# Computational notebook: an antibody Fv against a prolyl oligopeptidase family protein

The binder covered a patch of the target where several helices, a pair of strands and two loops meet, a surface mixing greasy, polar and acidic side chains. The target was a prolyl oligopeptidase family protein from Cytophagales, possibly one domain of a longer chain. The binder was an antibody Fv, with heavy-chain residues marked H: and light-chain residues marked L:. Numbering is sequential along each chain.

Target sequence: MKNTSSSVQACLDFYGPTNFLTILNQSTPHGLNVRLPALAILLGKPLDQATELAKLASPVYQVDSTDPPMFIVHGEQDIQVPVNQSIELWSAYKSKNLKAQIEFIPNAGHSDPAYGKKELMNKIDVFLKEIGF

Starting design: VH: EVQLQESGPSLVKPSQTLSLTCSVTGDSVSDAHWSWIRKFPGNKLEYMGYISYDGGTDYHPSLKSRISITRDTSKNQYYLQLNSVTTEDTATYYCASDTEYVWGAGTTVTVSS VL: DIVLTQSPATLSVTPGDSVSLSCRASQSVFQNLHWYQQKSHESPRLLIKYALFLGSGIPSRFSGSGSGTDFTLSINSVETEDFGMYFCQQGYSSIATFGGGTKLEIK

On the target, the helices contributed Thr22, Asn25, Gln26, Val83, Asn84, Ile87, Glu88, Trp90 and Ser91. The strands supplied Ile102 and Phe104, and the loops Glu76, Gln77, Pro106 and Asn107. Both the complexes and their binding outcomes were computed from models, not measured. The starting design gave no pose firm enough to read contacts from.

## 1. L:Phe30→Leu

Computationally, the binder carrying L:Phe30→Leu bound unfavorably compared with the starting design, which was kept. The residue sits in CDR-L1. Neither version gave a trustworthy pose, so no contact explains the result. The substitution did replace an aromatic ring with a smaller aliphatic chain, which may have mattered.

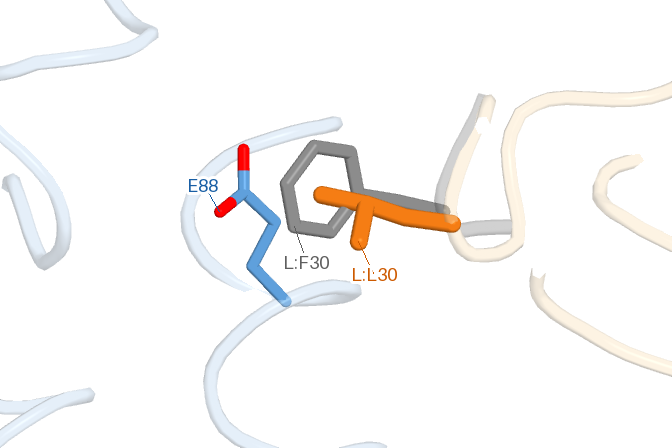
Close-up of L:Phe30→Leu, with the old side chain gray, the new one orange and target residue Glu88 blue. In every panel, a dashed line is a polar contact in that particular model; the text goes by what most predictions agree on, which may be fewer bonds.

## 2. L:Asn32→Asp + L:Tyr50→Ala

Log entry for L:Asn32→Asp + L:Tyr50→Ala against the best design so far: predicted worse, and not carried forward. The first substitution put a negative charge in CDR-L1; the second cut a large aromatic in CDR-L2 down to a methyl group. With no reliable pose before or after, the loss could not be assigned to either one.

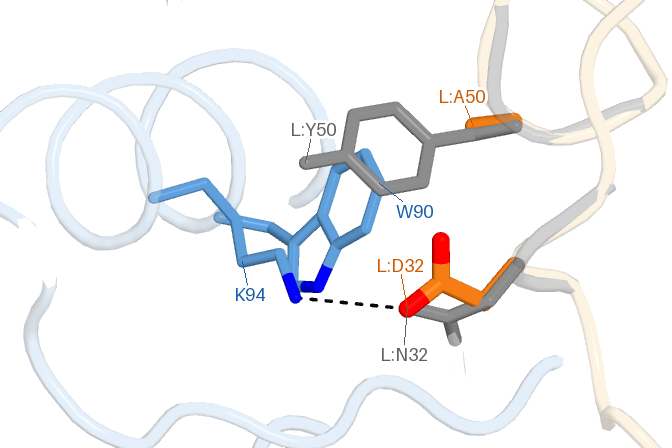
Close-up of L:Tyr50→Ala and L:Asn32→Asp, with target residues Trp90 and Lys94.

## 3. H:Tyr101→Leu

Logged H:Tyr101→Leu. Predicted affinity for the target worsened, and the starting design stayed in place. This CDR-H3 substitution removed both a ring and a hydroxyl. Losing that polar group may have hurt, but the uncertain poses showed no contact to confirm it.

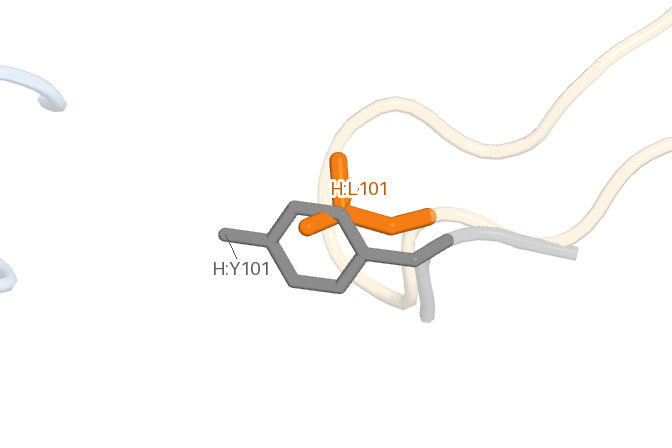
Close-up of H:Tyr101→Leu, with no target residue close enough to be drawn.

## 4. L:Leu52→Ile

The L:Leu52→Ile variant showed poorer predicted binding, so it was dropped. Leucine and isoleucine are equally greasy and equal in size, differing only in where the chain branches. This CDR-L2 position may therefore be sensitive to shape, though no dependable contacts were available to test that.

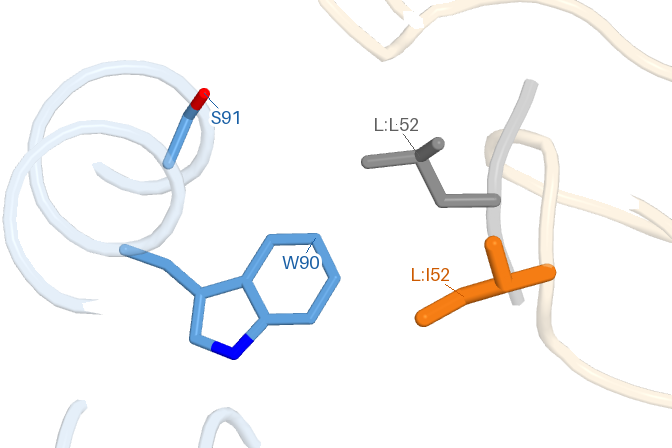
Close-up of L:Leu52→Ile, with target residues Trp90 and Ser91.

## 5. L:Lys49→Ser

Relative to the best design so far, L:Lys49→Ser made the modelled interaction with the target weaker, and the lysine was retained. Position 49 is a framework residue beside CDR-L2. Serine is shorter and uncharged, so lost reach or lost charge could be responsible; the unsettled poses did not say which.

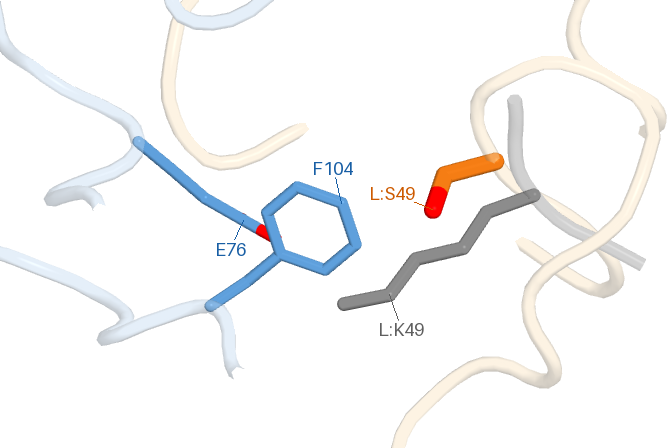
Close-up of L:Lys49→Ser, with target residues Glu76 and Phe104.

## 6. H:Thr99→Ser

Engineered into the starting design, the H:Thr99→Ser mutation tightened predicted binding to the target and became the best design so far. In the new model, this CDR-H3 serine hydrogen-bonded to the target's Asn107. Both residues carry a hydroxyl, so the smaller size of serine may have helped. The earlier contacts were unreadable, so the bond could not be called new.

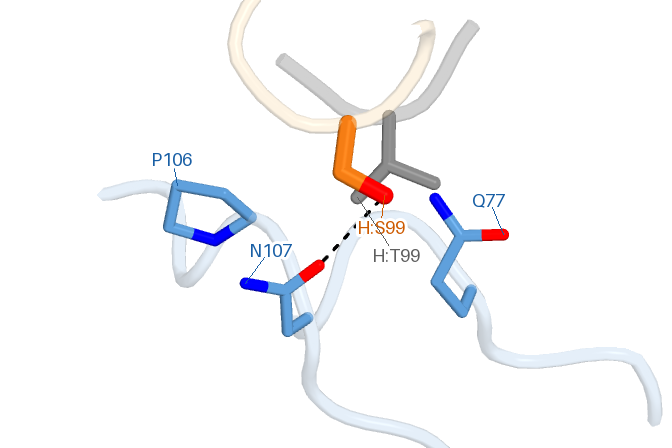
Close-up of H:Thr99→Ser, with target residues Gln77, Pro106 and Asn107.

## 7. H:Ser99→Gly + L:Phe30→Tyr

Computationally, the binder carrying H:Ser99→Gly + L:Phe30→Tyr bound comparably to the best design so far, which was kept. Glycine lost the hydrogen bond to Asn107 and made only marginal contact there. L:Phe30 had rested against Asn25 and Gln26, whereas the tyrosine lay against Glu88. The whole pose shifted: H:His33 and H:Tyr53 gained contacts with Gln77 and Ile79, while L:Lys49, L:Tyr50 and L:Phe53 lost theirs with Phe104, Val83 and Ile87. These gains and losses may have offset one another.

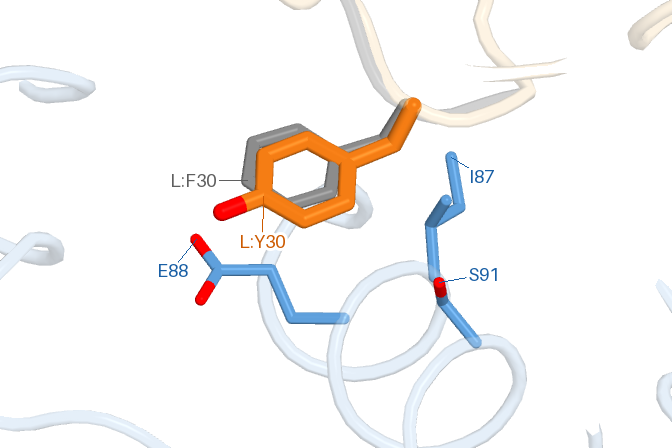
Close-up of L:Phe30→Tyr, with target residues Ile87, Glu88 and Ser91.

## 8. L:Gln31→Ser

Log entry for L:Gln31→Ser against the best design so far: predicted far worse, and discarded. In CDR-L1, the glutamine had lain against the target's Ile87. The variant had no pose worth reading. Serine is shorter, so it probably could not supply the same contact.

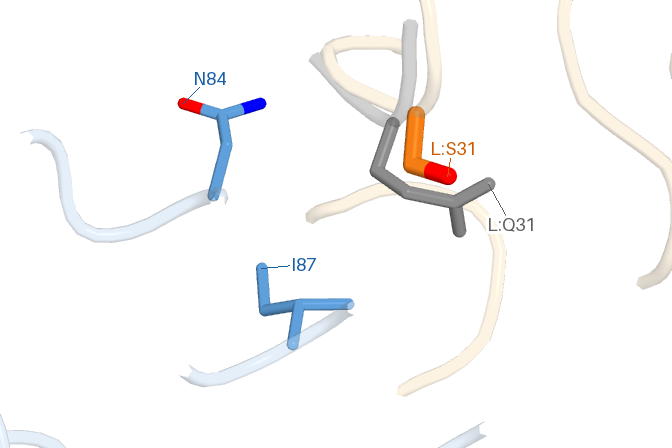
Close-up of L:Gln31→Ser, with target residues Asn84 and Ile87.

## 9. L:Gln31→Phe

Logged L:Gln31→Phe. Predicted affinity for the target improved, and this became the best design so far. The phenylalanine touched Asn84, Ile87 and Glu88, where the glutamine had reached only Ile87, and its backbone hydrogen-bonded to Asn84. A hydrogen bond from H:Glu100 to Asn107 disappeared. The larger greasy surface against Ile87 probably outweighed that loss.

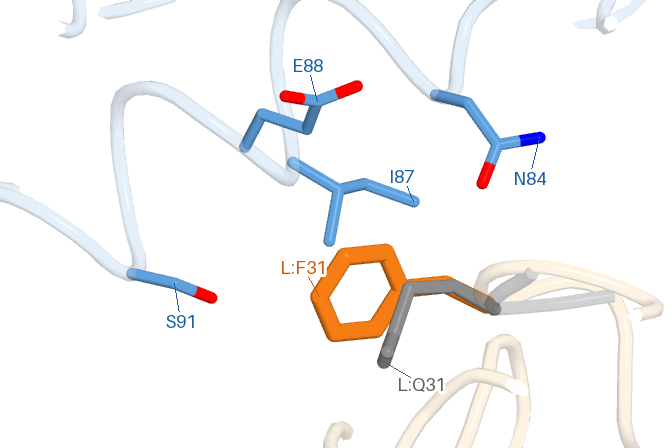
Close-up of L:Gln31→Phe, with target residues Asn84, Ile87, Glu88 and Ser91.

## 10. H:Asp31→Leu + L:Phe30→Ile + L:Asn32→Ser + L:Leu52→Phe

The H:Asp31→Leu + L:Phe30→Ile + L:Asn32→Ser + L:Leu52→Phe variant showed far poorer predicted binding and was not kept. Beforehand, L:Phe30 covered Asn25 and Gln26, L:Asn32 hydrogen-bonded to Asn84, and L:Leu52 sat against Trp90. H:Asp31, in CDR-H1, only grazed Asn107. No reliable pose remained afterward, and the four substitutions could not be separated.

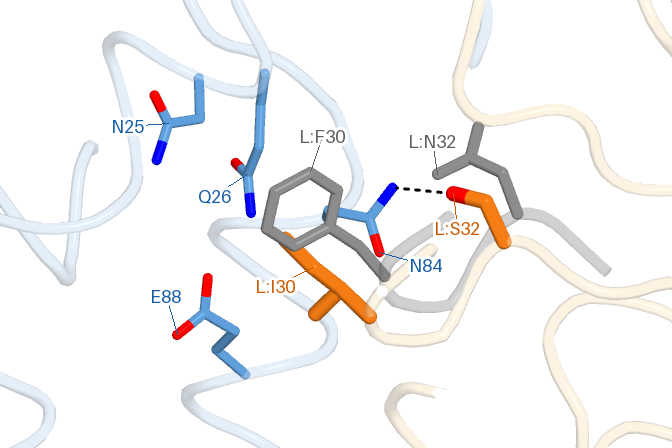
Close-up of L:Phe30→Ile and L:Asn32→Ser, with target residues Asn25, Gln26, Asn84 and Glu88.

## 11. H:Ser30→Thr + H:Ala32→Gly + H:Tyr101→Arg + L:Tyr92→Phe

Relative to the best design so far, H:Ser30→Thr + H:Ala32→Gly + H:Tyr101→Arg + L:Tyr92→Phe made the modelled interaction with the target stronger, and all four were carried forward. H:Tyr101 had hydrogen-bonded to Glu76; the arginine formed a salt bridge with it, a natural match of opposite charges. In CDR-L3, L:Tyr92 had hydrogen-bonded to the backbone of Asn25, while the phenylalanine lay against Gln26 instead. The two CDR-H1 positions kept their slight or absent contacts. The gain belongs to the group.

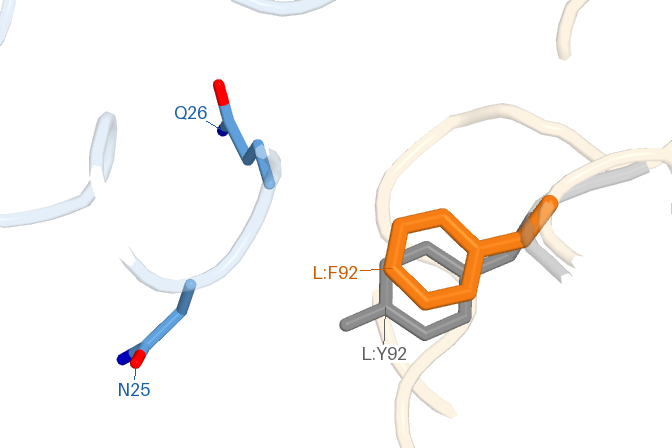
Close-up of L:Tyr92→Phe, with target residues Asn25 and Gln26.

## 12. H:Asp31→Glu + H:His33→Arg + H:Arg101→Tyr + L:Phe31→Tyr

Engineered into the best design so far, the H:Asp31→Glu + H:His33→Arg + H:Arg101→Tyr + L:Phe31→Tyr mutations preserved predicted binding to the target, and the parent was kept. H:Tyr101 returned to a hydrogen bond with Glu76. L:Tyr31 held its backbone bond to Asn84 and its contacts with Asn84 and Ile87, but not Glu88. H:Glu31 still only grazed Asn107, and H:Arg33 lost the histidine's faint touch on Gln77. The surviving contacts may explain the near-tie.

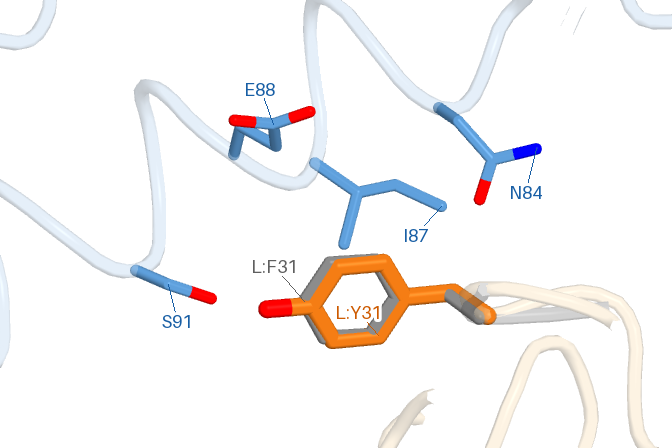
Close-up of L:Phe31→Tyr, with target residues Asn84, Ile87, Glu88 and Ser91.

## 13. L:Phe30→Trp + L:Gly91→Thr

Computationally, the binder carrying L:Phe30→Trp + L:Gly91→Thr bound favorably compared with the best design so far and replaced it. The tryptophan kept the contacts with Asn25 and Gln26 and added Thr22, plausibly because its ring system is larger. L:Thr91, in CDR-L3, made no lasting contact, as with the glycine before it. The hydrogen bond from L:Asn32 to Asn84 was lost. The pair was tested only together.

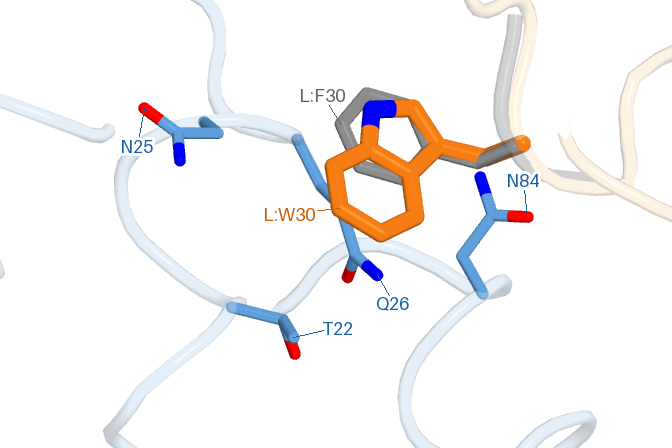
Close-up of L:Phe30→Trp, with target residues Thr22, Asn25, Gln26 and Asn84.

## 14. L:Phe31→Pro + L:Tyr50→Ser

Log entry for L:Phe31→Pro + L:Tyr50→Ser against the best design so far: predicted far worse, and rejected. L:Phe31 had its contacts with Asn84, Ile87 and Glu88 plus the backbone bond to Asn84. L:Tyr50 hydrogen-bonded to Glu76 and lay against Glu76, Val83, Ile87 and Phe104. Both substitutions removed aromatic surface, and no dependable pose remained. Their separate costs are unknown.

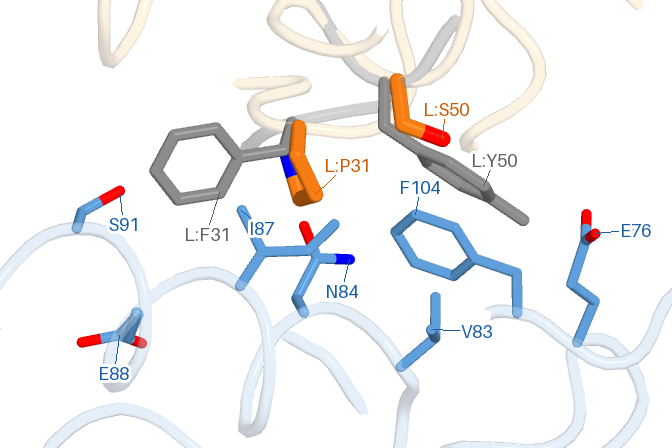
Close-up of L:Phe31→Pro and L:Tyr50→Ser, with target residues Glu76, Val83, Asn84, Ile87, Glu88, Ser91 and Phe104.

## 15. L:Tyr50→Thr + L:Phe92→Gln

Logged L:Tyr50→Thr + L:Phe92→Gln. Predicted affinity for the target worsened greatly, and the parent was kept. Threonine retains a hydroxyl but lacks the ring that had covered Val83, Ile87 and Phe104. Glutamine replaced the phenylalanine that had touched Gln26. Lost aromatic surface is a likely factor, though the pose was unreadable and the two effects remained tangled.

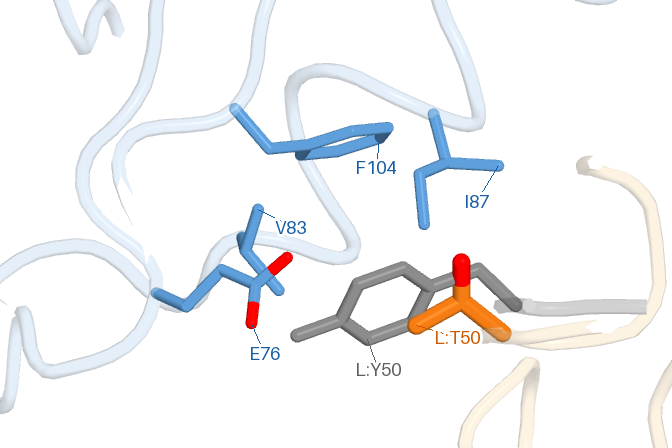
Close-up of L:Tyr50→Thr, with target residues Glu76, Val83, Ile87 and Phe104.

## Final design and what this target wants

The best design overall was the one from trial 13, predicted to bind far better than the starting design, with a moderately confident interface.

Final design: VH: EVQLQESGPSLVKPSQTLSLTCSVTGDSVTDGHWSWIRKFPGNKLEYMGYISYDGGTDYHPSLKSRISITRDTSKNQYYLQLNSVTTEDTATYYCASDSERVWGAGTTVTVSS VL: DIVLTQSPATLSVTPGDSVSLSCRASQSVWFNLHWYQQKSHESPRLLIKYALFLGSGIPSRFSGSGSGTDFTLSINSVETEDFGMYFCQQTFSSIATFGGGTKLEIK

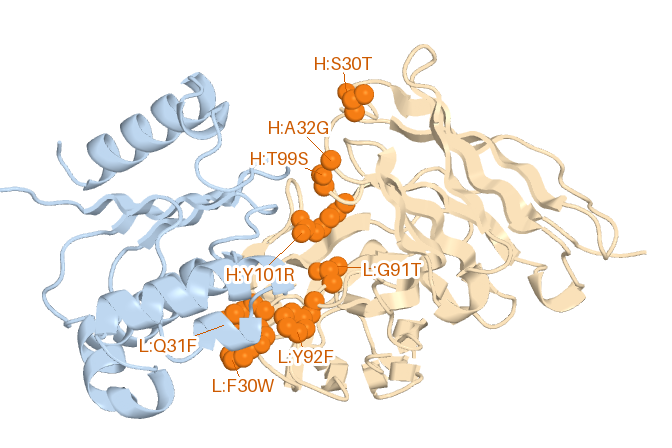
The whole final complex, with the target pale blue, the binder pale orange and side chains that differ from the start shown as orange spheres.

The predictions favor a light chain that lays aromatic and greasy side chains across the target's helices and strands. At L:31, a large aromatic suited Asn84 and Ile87: phenylalanine beat glutamine, serine alone was far worse, and tyrosine held level within a group. At L:30, leucine fell short, and tryptophan came with a gain, though paired with L:Gly91→Thr. L:Tyr50 looks worth keeping, since alanine, serine and threonine all accompanied losses, always alongside another substitution. L:Leu52, against Trp90, tolerated neither isoleucine alone nor phenylalanine within a group. L:Lys49, beside Phe104, was also better left alone. L:Phe53 touched Ile87, Trp90, Ile102 and Phe104 but was never varied.

The heavy chain's part was polar. At H:99, a small hydroxyl residue suited Asn107, though glycine held level within a pair. At H:101, the predictions favor a side chain that can engage Glu76: arginine or tyrosine rather than leucine. What to avoid, above all, is trimming the light chain's aromatic surface.